A minibinder against the bacteriophage CI repressor

A tryptophan projecting from a helix is the landmark of this site on the bacteriophage CI repressor from Vibrio. All structures and binding outcomes here were computed, not measured.

Target sequence: MNNLETQKREFNPKIKEQICGLGERLRIAIAPMSQRAFAKAWKGAGSFVSINNYVNGKSTPGIHDLIAIAQLANEDILWLLTGQNYTDNHWLQSNQCVELCLDDAMSPTLSINTPVVLEKLTPDSHLPNGIYCLESSQGRIFRRLQWDEEKQGFWLLCDNERYKPQLCQSPQVVGKAISALSPIT

Starting minibinder, 66 residues: MLLEVRNAKPNEPGIIEVRHRGRFVTGGARPLRPNVLRLTYWDEEKQEIVRVYAEFRNGEFWRVPQ

Predicted starting complex, target first:
């Protein structure tokens, strides 16, 4: 055996099994298109032969190629790598989900691109003061809700002082923010 | 609404066929949550990707809201 095999550190068996499934998950992600059409859309980053080899497990794409494939297929790279859905994580309860904070309106409390764990509301839930994910005309946003007894409505507050508060009578709540996965700098 | 799907198994990813505009087209299925698959396939007439959620109940797949 050559020295590369003797120097090779064996992956954890569970991780090795998950990586072995990458080709089939790529096949599923690409399946709305033929492999030739997908390779052409990839515009010189790969070829049909490369895509075919990845799908059949003949080679493993590098990190940059895998990211490009995931973006082109509009697929979650974590699912491609592991076979697990984001919501299959054992640390999430069944009434919880994750949403990305996509603007800086809640900075510095929530930075842009911060994943936030939401707790879904029950039908009879009141809305105590706190940070909530709301449905809006521009998509899902994060705001601090504060009840105003005089105006009989909720102030939608932004922790970023550059943003102005908005008064809303019946905000469309997706869920209450209960934790955030802050980026490490 | 009942979906006509072939080669789909609940809770398993796979390559599937789904009836769309009177014919079966190839697509991908992946699990989202227990007994719910996200199906992704090509609409040739509109030239766009279609994604639907399919819940497995009593041996059949039913389209459910996203």

Initially, binder Pro13 and Ile15 lay against the target helix bearing Ile28, while other binder residues met the target's Pro32, Ala73 to Glu75, Trp79 and Asn85. Each variant was made from the best design so far, called the working design. Below, substituted residues are the binder's, and the partners they touch are the target's.

1. Pro13Lys, Ile15Gln and Arg38His replaced a proline against Ile28, an isoleucine against Arg27 and Ile28, and an arginine salt-bridged to Glu75. Predicted affinity was lower. No reliable binding geometry emerged, perhaps because nonpolar packing and a charge pair were disturbed together.

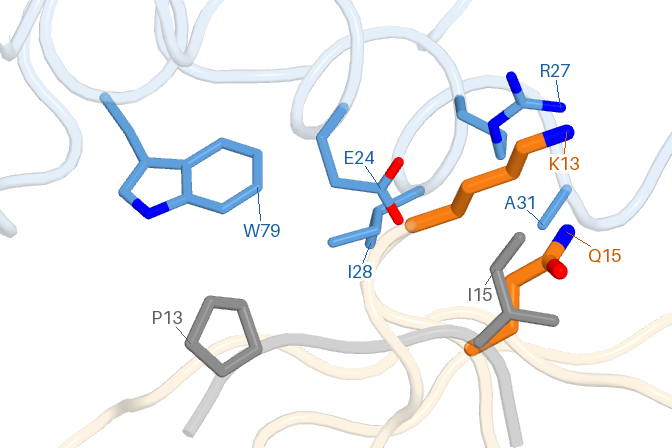
Ile15Gln and Pro13Lys near Arg27 and Ile28, overlaid on the earlier pose, with old side chains gray, new ones orange and target residues blue. Only one of the repeated predictions is pictured each time, with dashes for its possible hydrogen bonds; the text follows the consensus of the predictions, so the two can differ.

2. Ile15Leu, Arg30Met and Leu32Ile came together. Ile15 met Arg27 and Ile28, Leu32 grazed Asn85, Thr87 and Asp88, and Arg30 paired with Glu75, lay against Trp79 and hydrogen-bonded to Asn85. The variant underperformed in silico and could not be placed confidently. Methionine cannot form a salt bridge, though the other substitutions may have contributed.

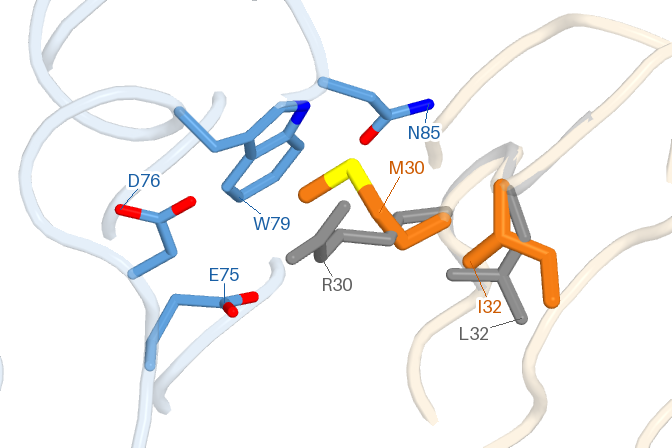
Arg30Met and Leu32Ile overlaid near target Glu75, Trp79 and Asn85.

3. Gly14Leu added a side chain where glycine only brushed Ile28. Computed binding went down, leaving the pose uncertain. That faint contact explains little; possibly the strand needed glycine's small size or backbone freedom.

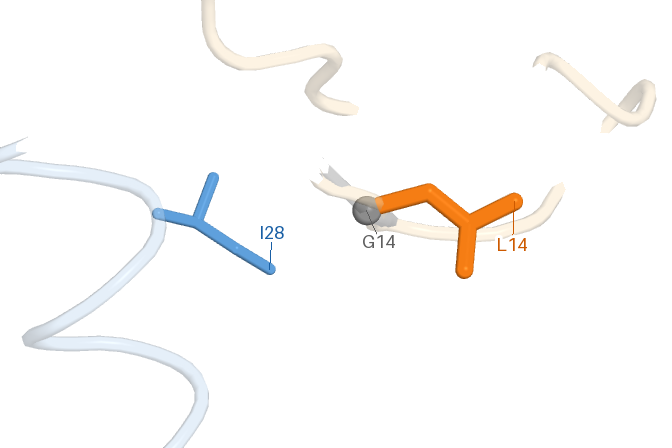
Gly14Leu overlaid beside target Ile28.

4. Arg30Tyr put an aromatic ring in place of the arginine touching Glu75, Trp79 and Asn85. It was predicted to be harmful, and no dependable pose resulted. Tyrosine can pack against tryptophan, but that apparently could not replace the charge pairing with Glu75.

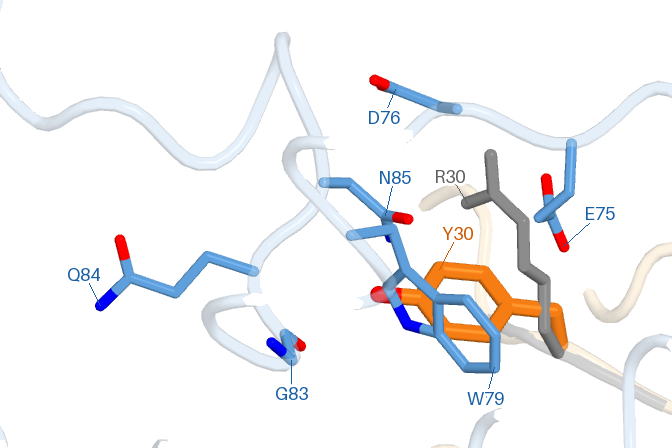
Arg30Tyr overlaid near target Glu75, Trp79 and Asn85.

5. Arg30Ser exchanged the same arginine for a short, polar residue. This variant underperformed in silico, with its placement unresolved. Serine presumably lacked both the charge for Glu75 and the reach for Trp79.

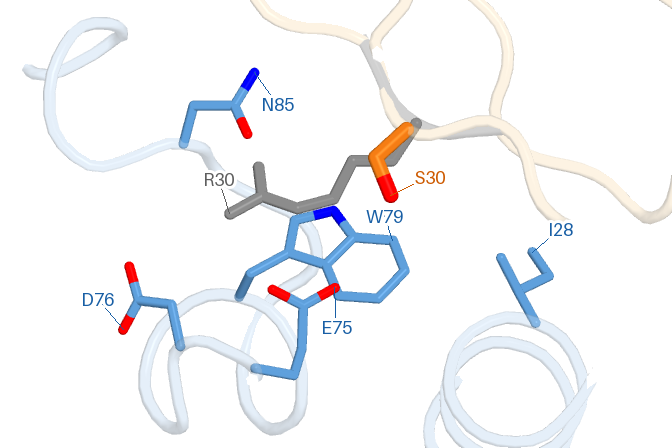
Arg30Ser overlaid near target Glu75 and Trp79.

6. Pro13Val altered the loop residue resting on Ile28. Predicted affinity fell, and the new contacts could not be assigned. Since valine is also nonpolar, proline's constraint on the loop may have been what mattered.

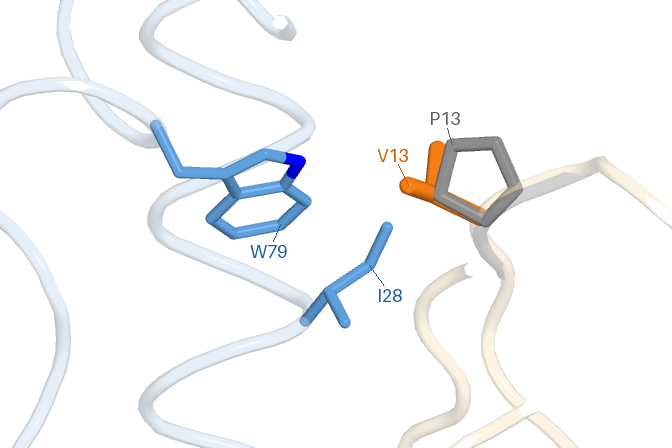
Pro13Val overlaid near target Ile28 and Trp79.

7. Gly14Met and Gly27Leu enlarged glycines that skimmed Ile28 and Ala31, respectively. The pair was predicted to be harmful and gave no trustworthy complex. Either side chain could have crowded the binder's strands.

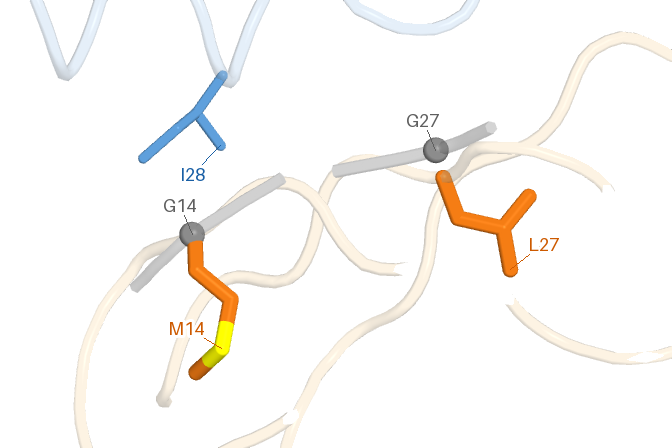
Gly27Leu and Gly14Met overlaid with target Ile28.

8. Gly14Phe and Thr40Arg replaced the glycine near Ile28 and a threonine lying against Pro32. Computed binding dropped, without a settled pose. Bulk at position 14 was again a plausible cause, although arginine might also have fitted poorly beside Pro32.

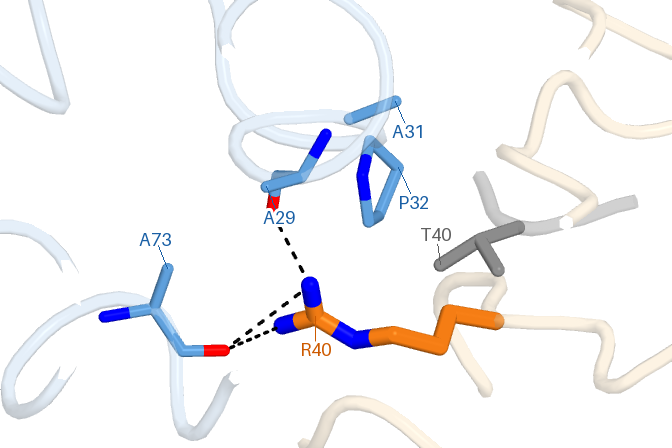
Thr40Arg with target Ala29, Ala31, Pro32 and Ala73.

9. Thr26Arg and Ile49Leu changed a threonine grazing Ala31 and Pro32 and an isoleucine resting on Pro32. The variant outperformed the start in silico and became the working design. Arg26 lay against Ala31 and hydrogen-bonded to the backbone of Ala31 and Met33, while Leu49 kept the Pro32 contact. Elsewhere, binder Ile15 gained Ala31, and binder Arg51 lost its bond to Ala73. Arginine's reach to the backbone probably helped, but neither substitution was tested alone.

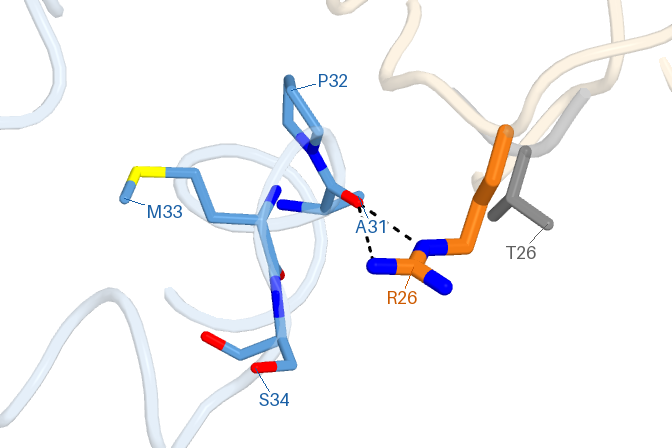
Thr26Arg with target Ala31, Pro32, Met33 and Ser34.

10. Arg30Asp, Arg38Lys and Leu49Glu altered both salt-bridge partners of Glu75 and the leucine on Pro32. Predicted affinity was far lower, and no credible pose remained. Placing one acid near Glu75 and another against a nonpolar ring was likely costly.

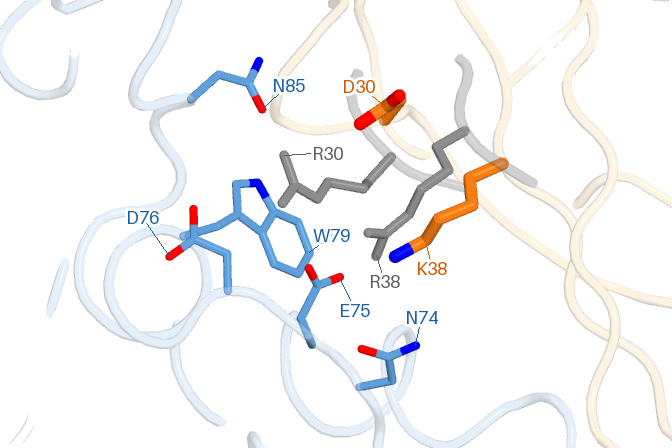
Arg30Asp and Arg38Lys overlaid near target Asn74, Glu75 and Trp79.

11. Arg51Ile removed an arginine that leaned on Asn74 and hydrogen-bonded to its backbone. Computed binding went up sharply, and the substitution was kept. Ile51 itself hardly reached Asn74, but binder Arg38 now bonded to that residue's backbone, and binder Leu49 packed against it. The gain may therefore have been indirect, with a shorter, neutral side chain letting its neighbours settle.

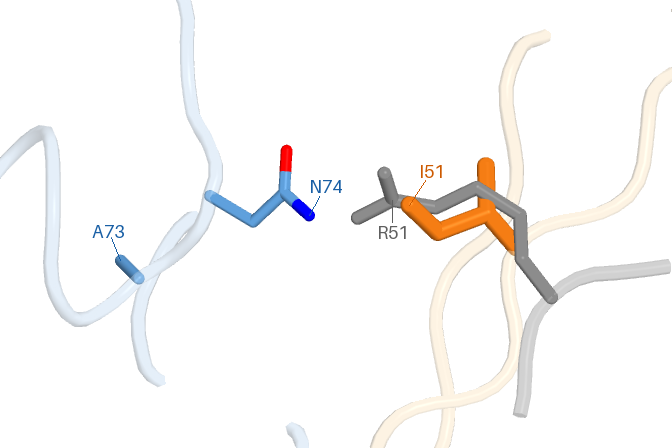
Arg51Ile beside target Ala73 and Asn74.

12. Arg30Trp and Ile51Ser replaced the arginine contacting Glu75, Trp79 and Asn85 and the isoleucine near Asn74. The variant underperformed badly in silico and had no well-defined pose. Losing the salt bridge would fit the earlier results at position 30, though serine's share is unknown.

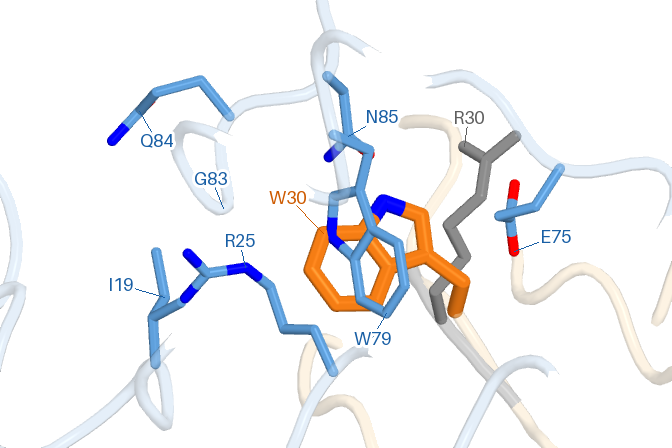
Arg30Trp overlaid near target Glu75, Trp79 and Asn85.

13. Arg26Tyr, Pro34His and Thr40Ala changed the arginine bonded to Ala31 and Met33, a proline without lasting target contact, and a threonine now just brushing Pro32. Predicted affinity was lower. Tyr26 only skimmed Ala31 and Pro32, while His34 and Ala40 behaved like their predecessors, making the lost backbone bonds the likeliest explanation.

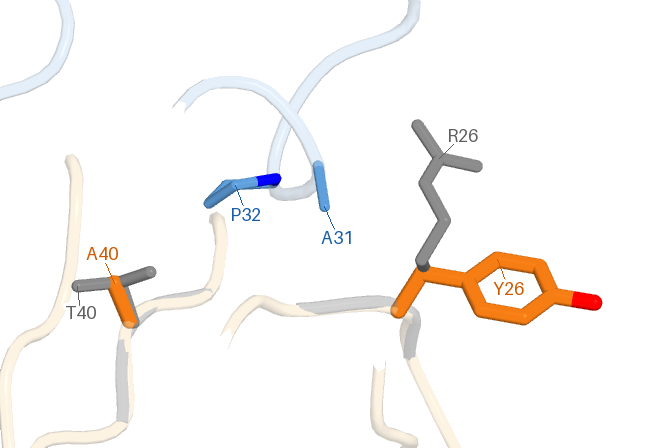
Arg26Tyr and Thr40Ala near target Ala31 and Pro32, with the old binder superposed.

14. Arg30Ala trimmed the side chain spanning Glu75, Trp79 and Asn85 to a methyl group. Computed binding fell steeply, and the binder's position became uncertain. The contacts gained elsewhere apparently could not compensate for this one arginine.

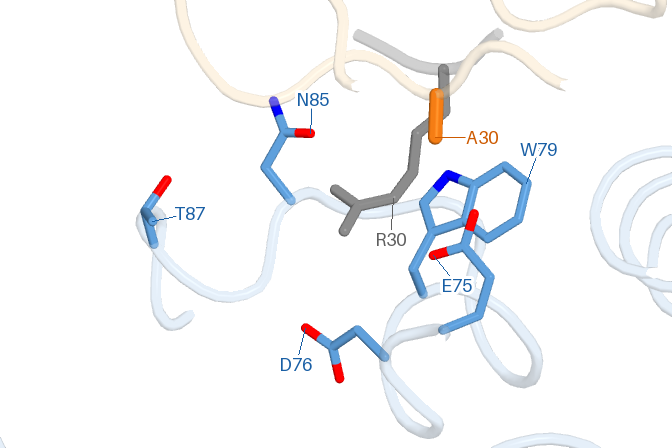
Arg30Ala with target Glu75, Trp79 and Asn85.

15. Arg26Val, Tyr41Met and Leu49Lys replaced the arginine at Ala31 and Met33, a tyrosine grazing Pro32, and the leucine against Pro32 and Asn74. Together they were predicted to be very harmful. The binder shifted, with Val26 and Met41 only brushing Pro32 and binder Ile15 leaving Ala31. Lys49 bonded to the backbone of Ala29 and Ala73, and binder Thr40 to that of Ala31, seemingly a poor exchange for the lost packing and Arg26 bonds.

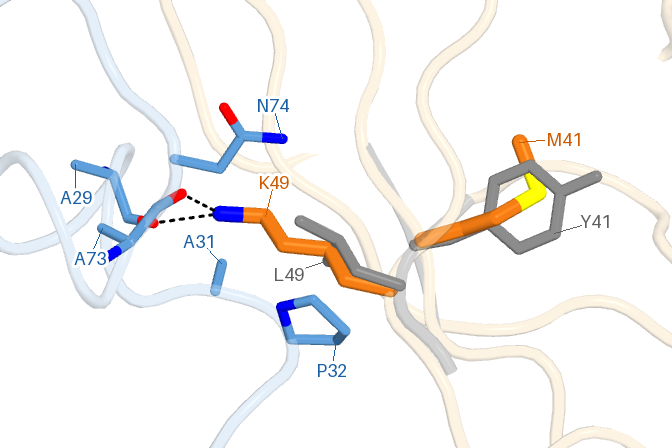
Leu49Lys and Tyr41Met near target Ala29, Pro32 and Ala73, with the old binder superposed.

16. Leu32Ile, Thr40Ser and Leu49Ile changed a leucine skimming Asn85 and Thr87, the threonine brushing Pro32, and the leucine against Pro32 and Asn74. Predicted affinity was higher, and all three entered the working design. Ile32 and Ser40 made only light contacts, but the restored Ile49 nestled against Pro32, Met33, Ala73 and Asn74, with a backbone hydrogen bond to Asn74. Its branched shape may have suited this setting, although its contribution was not isolated.

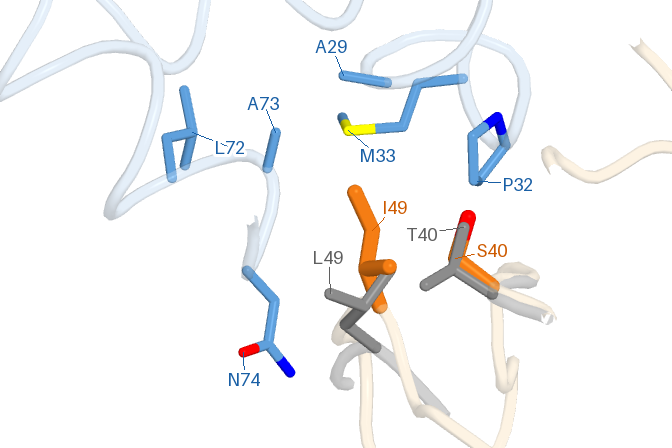
Leu49Ile and Thr40Ser near target Pro32, Met33 and Asn74, with the old binder superposed.

17. Arg33Lys, Tyr41Phe and Ile51Tyr altered residues lightly touching Asp88 and Pro32, and the isoleucine now packed against Asn74. Computed binding was essentially unchanged, so the working design stood. Lys33 had no persistent partner, Phe41 grazed Pro32, and Tyr51 kept the Asn74 contact, suggesting some tolerance at these positions.

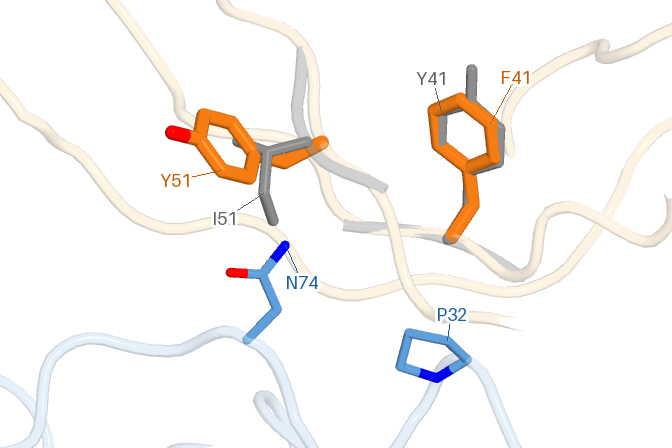
Ile51Tyr and Tyr41Phe near target Pro32 and Asn74, with the old binder superposed.

18. Arg30Glu and Ile49Glu replaced the arginine on Glu75 and Trp79 and the isoleucine among Pro32, Met33, Ala73 and Asn74. The variant greatly underperformed in silico, yielding no convincing pose. Repulsion from Glu75 and a charge in a largely nonpolar patch were both plausible causes.

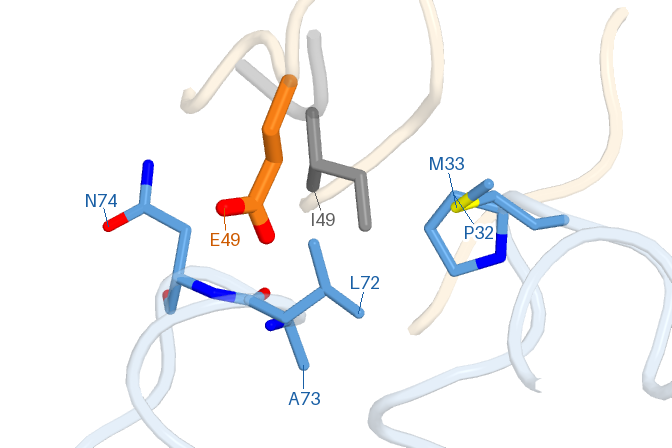
Ile49Glu overlaid near target Pro32, Met33, Ala73 and Asn74.

The best design overall was variant 16, with a confidently modelled interface and far higher predicted affinity than the start. It carried Thr26Arg, Leu32Ile, Thr40Ser and Arg51Ile, with position 49 back at isoleucine.

Final sequence: MLLEVRNAKPNEPGIIEVRHRGRFVRGGARPIRPNVLRLSYWDEEKQEIVIVYAEFRNGEFWRVPQ

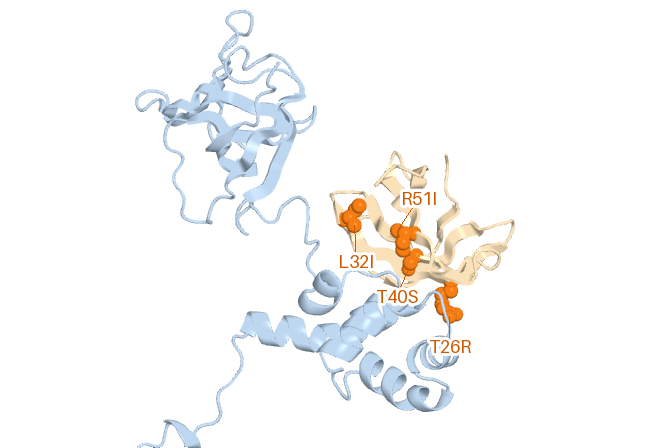
The final complex, with the target pale blue, the binder pale orange and side chains that differ from the start as orange spheres.

The predictions favored a binder that met target Glu75 with arginines at positions 30 and 38. Arg30, which also lay against target Trp79, had the clearest support, since every variant replacing it lost computed binding; Arg38 was only changed alongside other residues. At binder position 26, they favored a long hydrogen-bond donor, arginine, reaching the target backbone at Ala31 and Met33.

Around these polar contacts, the preferred design used nonpolar packing: binder Ile15 against target Arg27, Ile28 and Ala31, and binder Trp42 and Ile49 against target Pro32 and Met33. Beside target Asn74, position 51 did best with an uncharged residue, isoleucine or, in combination, tyrosine. The predictions argued against losing binder Pro13, adding bulk at Gly14 or keeping arginine at 51 and, less directly, against either charge at position 49.